Scientist: The target is a DUF982 domain-containing protein from Hyphomicrobiales: MNHGRFDEPVTILVGMGFPARIENAMEAYALLQDWPALQRSGAHTLALNACKAGVAGDVDPETVRATLIAFARRNDILVENTGPLPHGTDAGAGSGRSSFP

The starting binder is a nanobody: QVQLQESGGGLVQPGGSLRLSCAASGFIISSANMSWVRQAPGEGREWVSYISQFFDDKYYADSVKGRFTIARDNVKNTLYLLMDSLKSDDTAVYYCARVYAGATRRGDLDEILVWGQGTQVTVSS

The two are predicted to dock like this:
Amino acid sequence: MNHGRFDEPVTILVGMGFPARIENAMEAYALLQDWPALQRSGAHTLALNACKAGVAGDVDPETVRATLIAFARRNDILVENTGPLPHGTDAGAGSGRSSFP
Amino acid sequence: QVQLQESGGGLVQPGGSLRLSCAASGFIISSANMSWVRQAPGEGREWVSYISQFFDDKYYADSVKGRFTIARDNVKNTLYLLMDSLKSDDTAVYYCARVYAGATRRGDLDEILVWGQGTQVTVSS
Repeated sequence: MNHGRFDEPVTILVGMGFPARIENAMEAYALLQDWPALQRSGAHTLALNACKAGVAGDVDPETVRATLIAFARRNDILVENTGPLPHGTDAGAGSGRSSFP
Repeated sequence: QVQLQESGGGLVQPGGSLRLSCAASGFIISSANMSWVRQAPGEGREWVSYISQFFDDKYYADSVKGRFTIARDNVKNTLYLLMDSLKSDDTAVYYCARVYAGATRRGDLDEILVWGQGTQVTVSS
């Protein structure tokens, strides 16, 4: 299994502010393809193209990871503290409140 | 081309249970972030539950935590909301939503959500 796997996962906040854990170029590509058209900037285009190239084997997975991190930082959605987040629980951002963020 | 069809609503007594279904077409449900949202008569839309792509992380509004369970069946491409211990306050139209990955800093959810048509849940004696 070689889907452009990262040495370490990248965790970003997406959608309604919930964490997405990204472990390889394929997952990064799928996530960036799921981006709303009105929010697709030049930075999104660069990240998407890097992920696509990573899936094709044309770009090193760590380069894809770095590009994804740069995109996430630019959008202020990167989770920098990479300690394990409990999945499906109330870990910090895990419990919703009564309204949309 | 993305389409969502909710079903399973109905009239139920307080303390009762229901299972809502949301059949998805035009995309693979296991590869998408999904949510349940409800709207009571004369009220704004209230987020109920969310399930993440990839790892199936599940999140619930405080008002339903411990009573509702979100799940998906990847074979049937269907999202479920299992509702137990229903209360009159749970009366609403329940919508299934696909949640796009985009940032929502502005809070404009119409840009990141695609809605189904809704199914009515009424909790009354």

Where do they meet?

Colleague: Mainly at target residues V14 to I22 and the neighboring stretch from E27 to Q39, which meet the binder's CDR2 and CDR3 loops. Numbering is sequential along each chain, not by antibody convention. All structures and binding outcomes here are predicted rather than measured.

Scientist: Binder A103 hydrogen-bonds through its backbone to target Q39, and binder E111 touches target L38. Does A103->P with E111->N help or hurt?

Colleague: Neither, by prediction, so the start remains the working design. In a shifted pose, proline meets target W35 and I77, and asparagine hydrogen-bonds to target G15. Losses elsewhere may offset these gains.

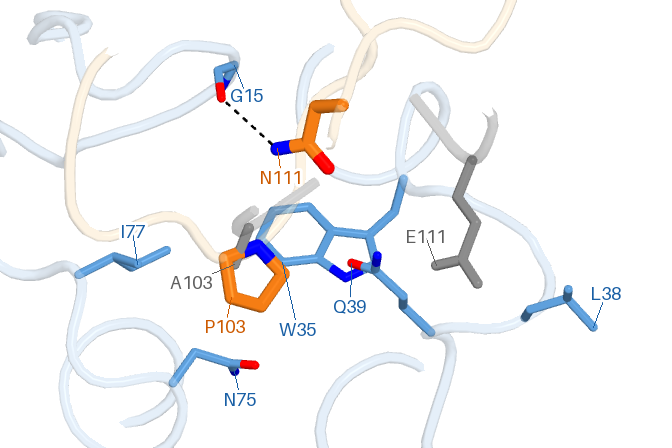
A103->P and E111->N near target G15, W35 and Q39, with old side chains gray, new ones orange and target residues blue. These views use one predicted model apiece and draw its polar contacts as dashes; only those that persist from model to model count as bonds in the text.

Scientist: Binder F55 touches target R21, E23 and H87, binder D57 hydrogen-bonds to that histidine, and binder Y59 covers target F18 and P19. Do F55->L, D57->Y and Y59->L leave binding unchanged?

Colleague: No, predicted binding goes down. No reliable pose emerges, so the cause is unclear, though lost aromatic packing may contribute.

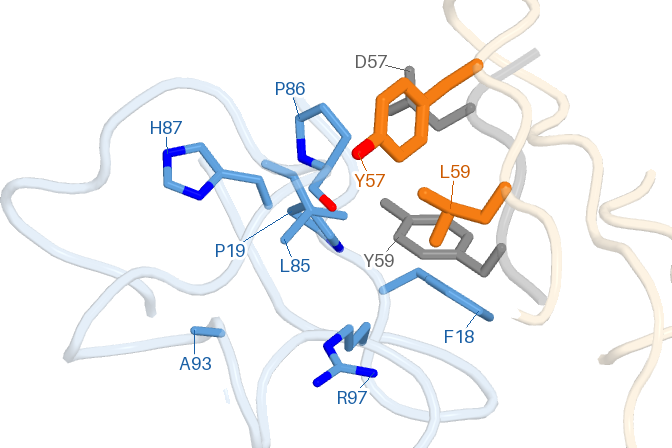
Y59->L and D57->Y near target F18, P19 and H87.

Scientist: Binder S31 has no stable contact, while A103 has its bond to target Q39. Is binding worse or better with S31->Y and A103->P?

Colleague: Worse, the prediction suggests, and the placement is uncertain. The same proline is tolerated in the first trial, so the contacts offer no clear explanation.

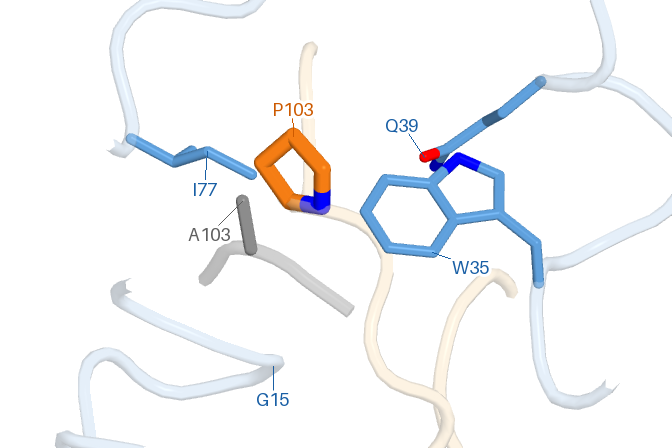
A103->P near target W35, Q39 and I77.

Scientist: Binder Y50 touches target F18, binder F54 meets target I22 and E27, and binder A101 nestles among target V14, L31, D34 and W35. Your verdict on Y50->F, F54->H and A101->V?

Colleague: A predicted hindrance, with no dependable pose. Branched valine may crowd the alanine's niche, but any of the mutations could be responsible.

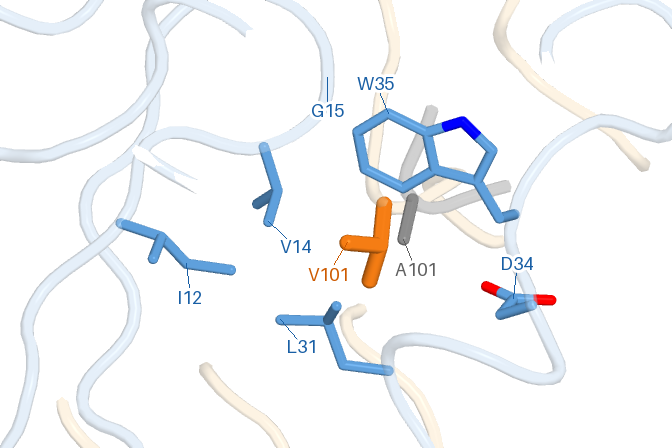
A101->V near target V14, L31, D34 and W35.

Scientist: Binder T104 hydrogen-bonds to target G15, binder R105 forms a salt bridge with target D76, and binder L113 touches target F100. Are T104->E, R105->D and L113->N bad news?

Colleague: Yes, modelled binding suffers, and the pose is unresolved. Two new negative charges might repel target D76.

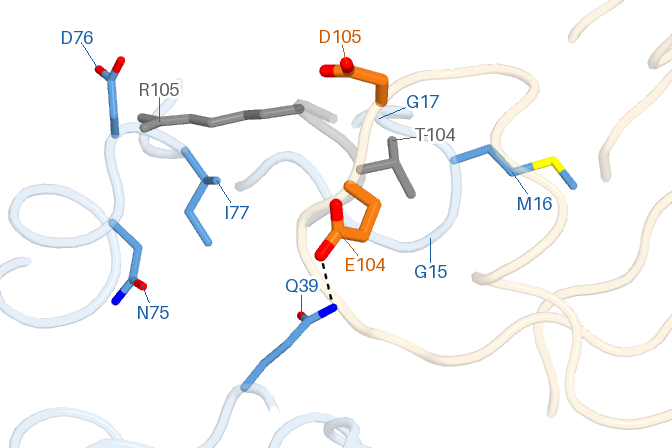
T104->E and R105->D near target G15 and D76.

Scientist: Binder Q53, in CDR2, only grazes target L31. Is Q53->M going to bind worse?

Colleague: No, it is predicted to bind better and becomes the working design. Methionine rests against target A30, where a flexible, nonpolar side chain probably suits the helix surface better than an amide.

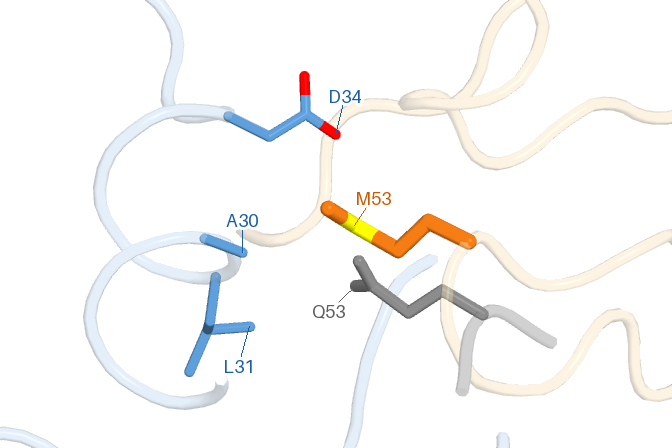
Q53->M near target A30, L31 and D34.

Scientist: Binder Y100, in CDR3, lies against target D34 and P36. Does Y100->G help or hurt?

Colleague: It hurts badly in the prediction, leaving no trustworthy pose. Glycine probably both removes ring packing against the proline and loosens the loop.

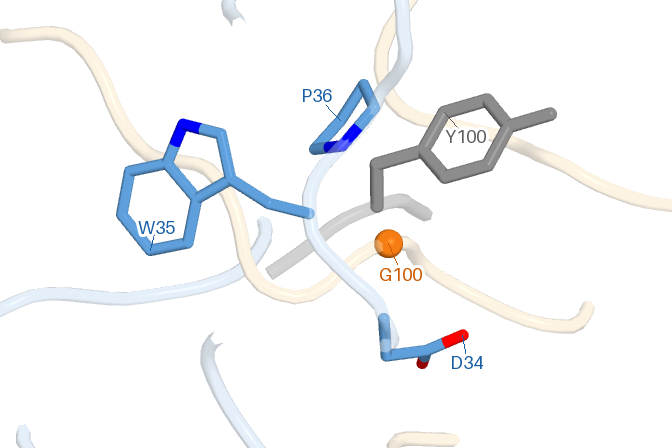
Y100->G near target D34, W35 and P36.

Scientist: Binder T104 now touches target G15 and M16. Does T104->G leave binding unchanged?

Colleague: Yes, computed binding is about the same, so the working design keeps threonine. Glycine just brushes target G15 and Q39, suggesting that the side chain adds little.

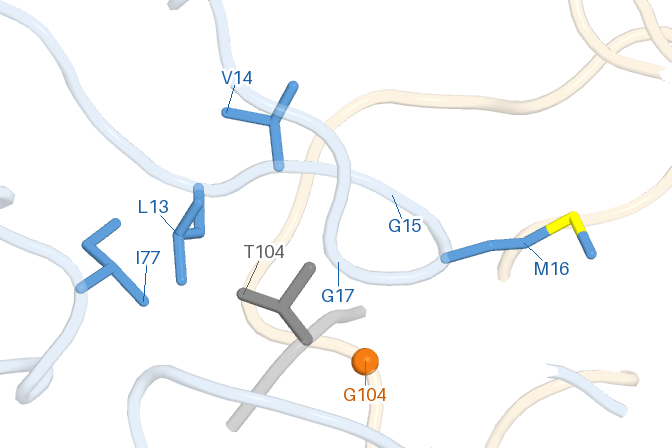
T104->G near target G15, M16 and G17.

Scientist: Binder Y50 touches target M16 and F18, binder R105 now lacks a stable partner, and binder L109 meets target F100. Worse or better with Y50->L, R105->Y and L109->Q?

Colleague: Much worse, by prediction, with no settled pose. Losing the ring at binder position 50 is one possible cause, but this trial doesn't isolate it.

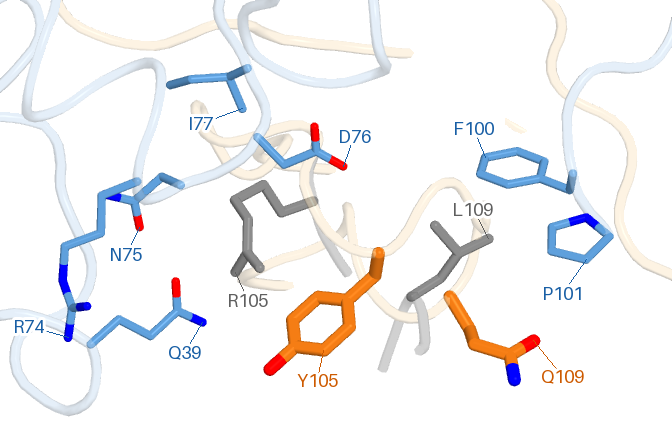
R105->Y and L109->Q, overlaid on the earlier pose, near target D76 and F100.

Scientist: And your verdict on R105->K alone, at that unpartnered binder position?

Colleague: Neither help nor hindrance is predicted, and it isn't kept. Lysine preserves the charge and likewise finds no lasting partner, though binder I112 gains contact with target P36.

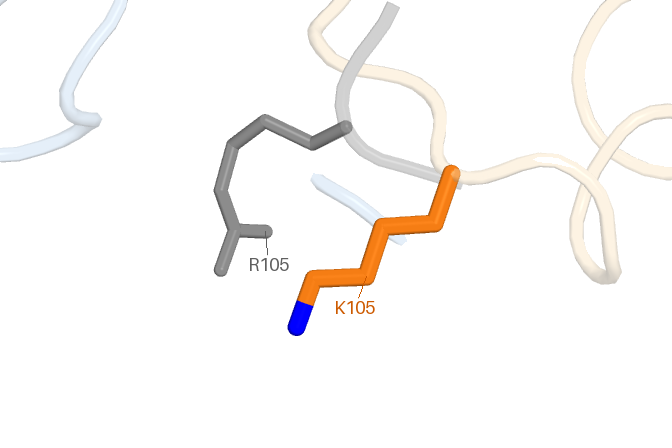
R105->K, with the old binder overlaid on the new pose and no target residue near enough to draw.

Scientist: Binder F55 now skims target R21, E27 and H87, binder T104 touches target G15 and M16, and binder E111 grazes target Q39. Are F55->N, T104->G and E111->N bad news?

Colleague: No, good news: predicted binding rises, and this becomes the working design. The pose shifts, and binder M53 leaves target A30. Binder N55 brushes target R21, while binder N111 hydrogen-bonds to target Q39 and the G15 backbone. Binder G104 and R106 bond backbone to backbone with target G17 and M16, respectively. This network may explain the gain, though T104->G alone is neutral and no single mutation can be credited.

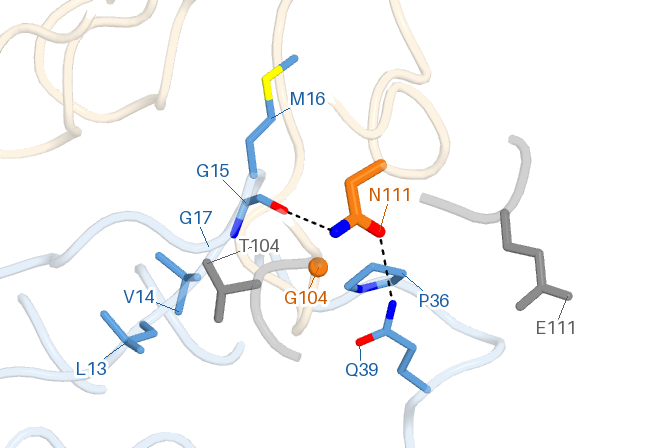
T104->G and E111->N near target G15, G17 and Q39.

Scientist: Binder S31, in CDR1, still lacks a partner, and binder I112 touches target M16. Is S31->Y with I112->F going to bind worse?

Colleague: No, better in the model, and both join the working design. Tyrosine reaches target A30, phenylalanine lies against target M16, and binder R106 adds a hydrogen bond to target G17. Either ring may bury more nonpolar surface.

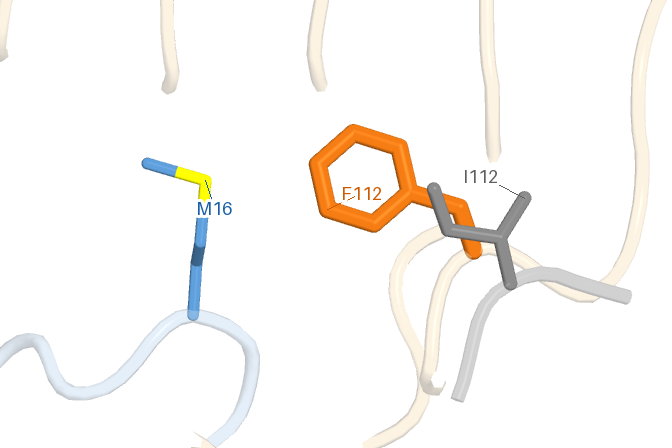
I112->F beside target M16.

Scientist: Binder Y31 touches target A30, and binder L113 now meets target P36. Does Y31->R with L113->I help or hurt?

Colleague: It hurts predicted binding greatly. Neither new residue holds a contact, the pose moves, and binder Y50 and S52 lose hydrogen bonds to the backbone of target V14 and P19. New packing by binder M53 and F54 apparently cannot compensate.

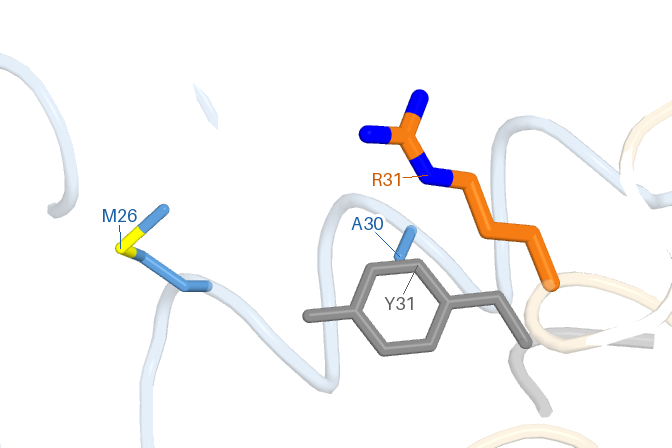
Y31->R near target M26 and A30.

Scientist: Binder Y50 bonds to target V14 and touches M16 and F18. Binder F54 meets target I22, E27 and A30, and binder A101 sits against target L31, D34 and W35. Do Y50->F, F54->H and A101->L leave binding unchanged?

Colleague: No, predicted binding drops sharply, without a credible pose. Phenylalanine lacks the hydroxyl, histidine is more polar, and leucine may not fit. Their effects can't be separated.

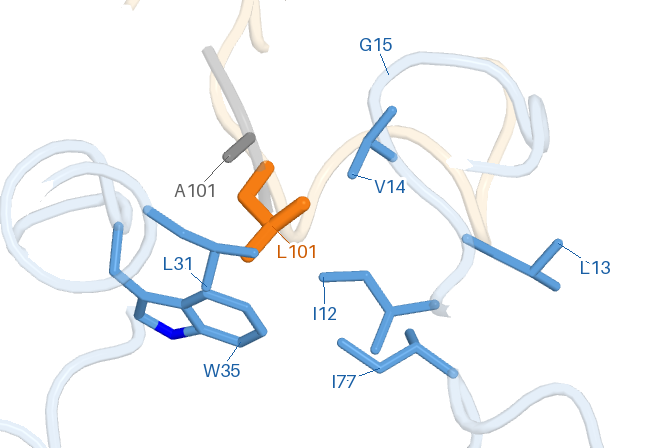
A101->L near target V14, L31 and W35.

Scientist: Binder Y100 covers target D34 and P36, and binder N111 bonds to target G15 and Q39. Worse or better with Y100->R and N111->H?

Colleague: Far worse, by prediction. Arginine keeps only target P36, and histidine trades the hydrogen bonds for contact with target M16. The pose shifts, and binder Y50 and A101 lose bonds to target V14 and D34, which probably compounds the damage.

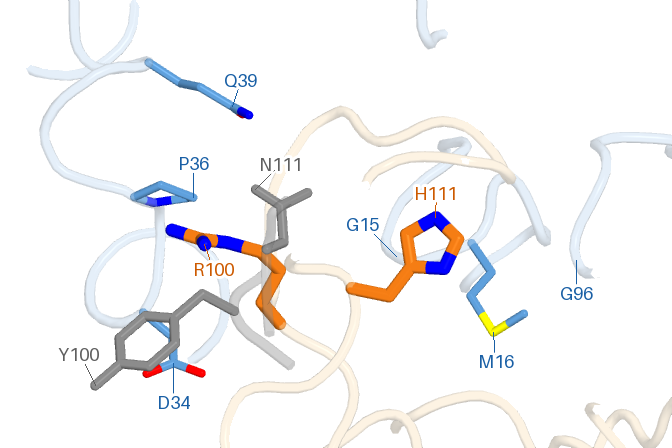
Y100->R and N111->H near target G15, M16, D34 and P36.

Scientist: Binder G102 shares a backbone hydrogen bond with target G15, while binder G104 and R105 lightly touch target G15 to G17. Your verdict on G102->F, G104->P and R105->D?

Colleague: A large predicted hindrance. Phenylalanine meets target P36 and Q39, proline meets target M16 and I77, and aspartate has no stable partner. The pose shifts, losing that backbone bond and those made by binder Y50 and S52. Replacing the glycines may distort the loop.

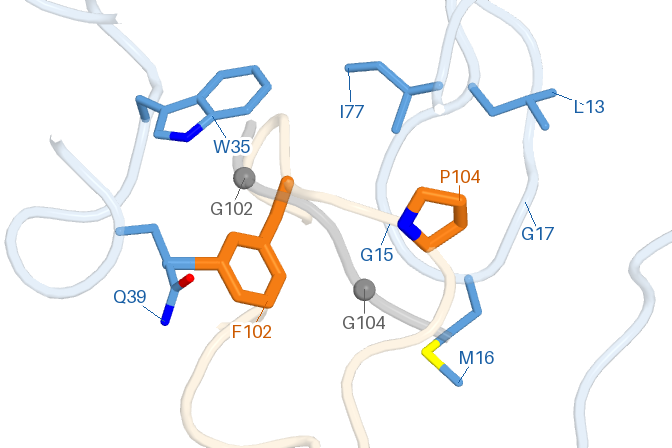
G102->F and G104->P near target G15, M16, Q39 and I77.

Scientist: Which design is best overall?

Colleague: The one carrying S31->Y, Q53->M, F55->N, T104->G, E111->N and I112->F, predicted to bind far better than the start: QVQLQESGGGLVQPGGSLRLSCAASGFIISYANMSWVRQAPGEGREWVSYISMFNDDKYYADSVKGRFTIARDNVKNTLYLLMDSLKSDDTAVYYCARVYAGAGRRGDLDNFLVWGQGTQVTVSS

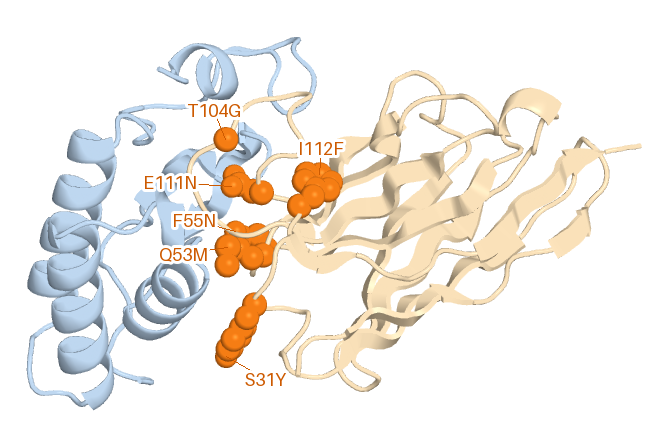
The final complex, with the target pale blue, the binder pale orange and the mutated side chains as orange spheres.

Scientist: What does this target want from a binder?

Colleague: The predictions favor hydrogen bonds to the target backbone from V14 to P19, supplied by binder Y50, S52, G102, R106 and N111. Around them, aromatic binder residues W47, Y50, Y59 and F112 cover target M16 and F18. Along the target helix, they favor nonpolar or aromatic side chains at binder positions 31, 53 and 54, and a small alanine at 101. Binder Y100 and L113 cover target P36, while binder R98 and D57 pair with the opposite charges of target D34 and R21.

The clearest thing to avoid is stripping the ring from binder Y100. The predictions also disfavor bulk at binder positions 101 and 102, replacing Y50, and aspartate at 105, though those warnings come only from combined mutations.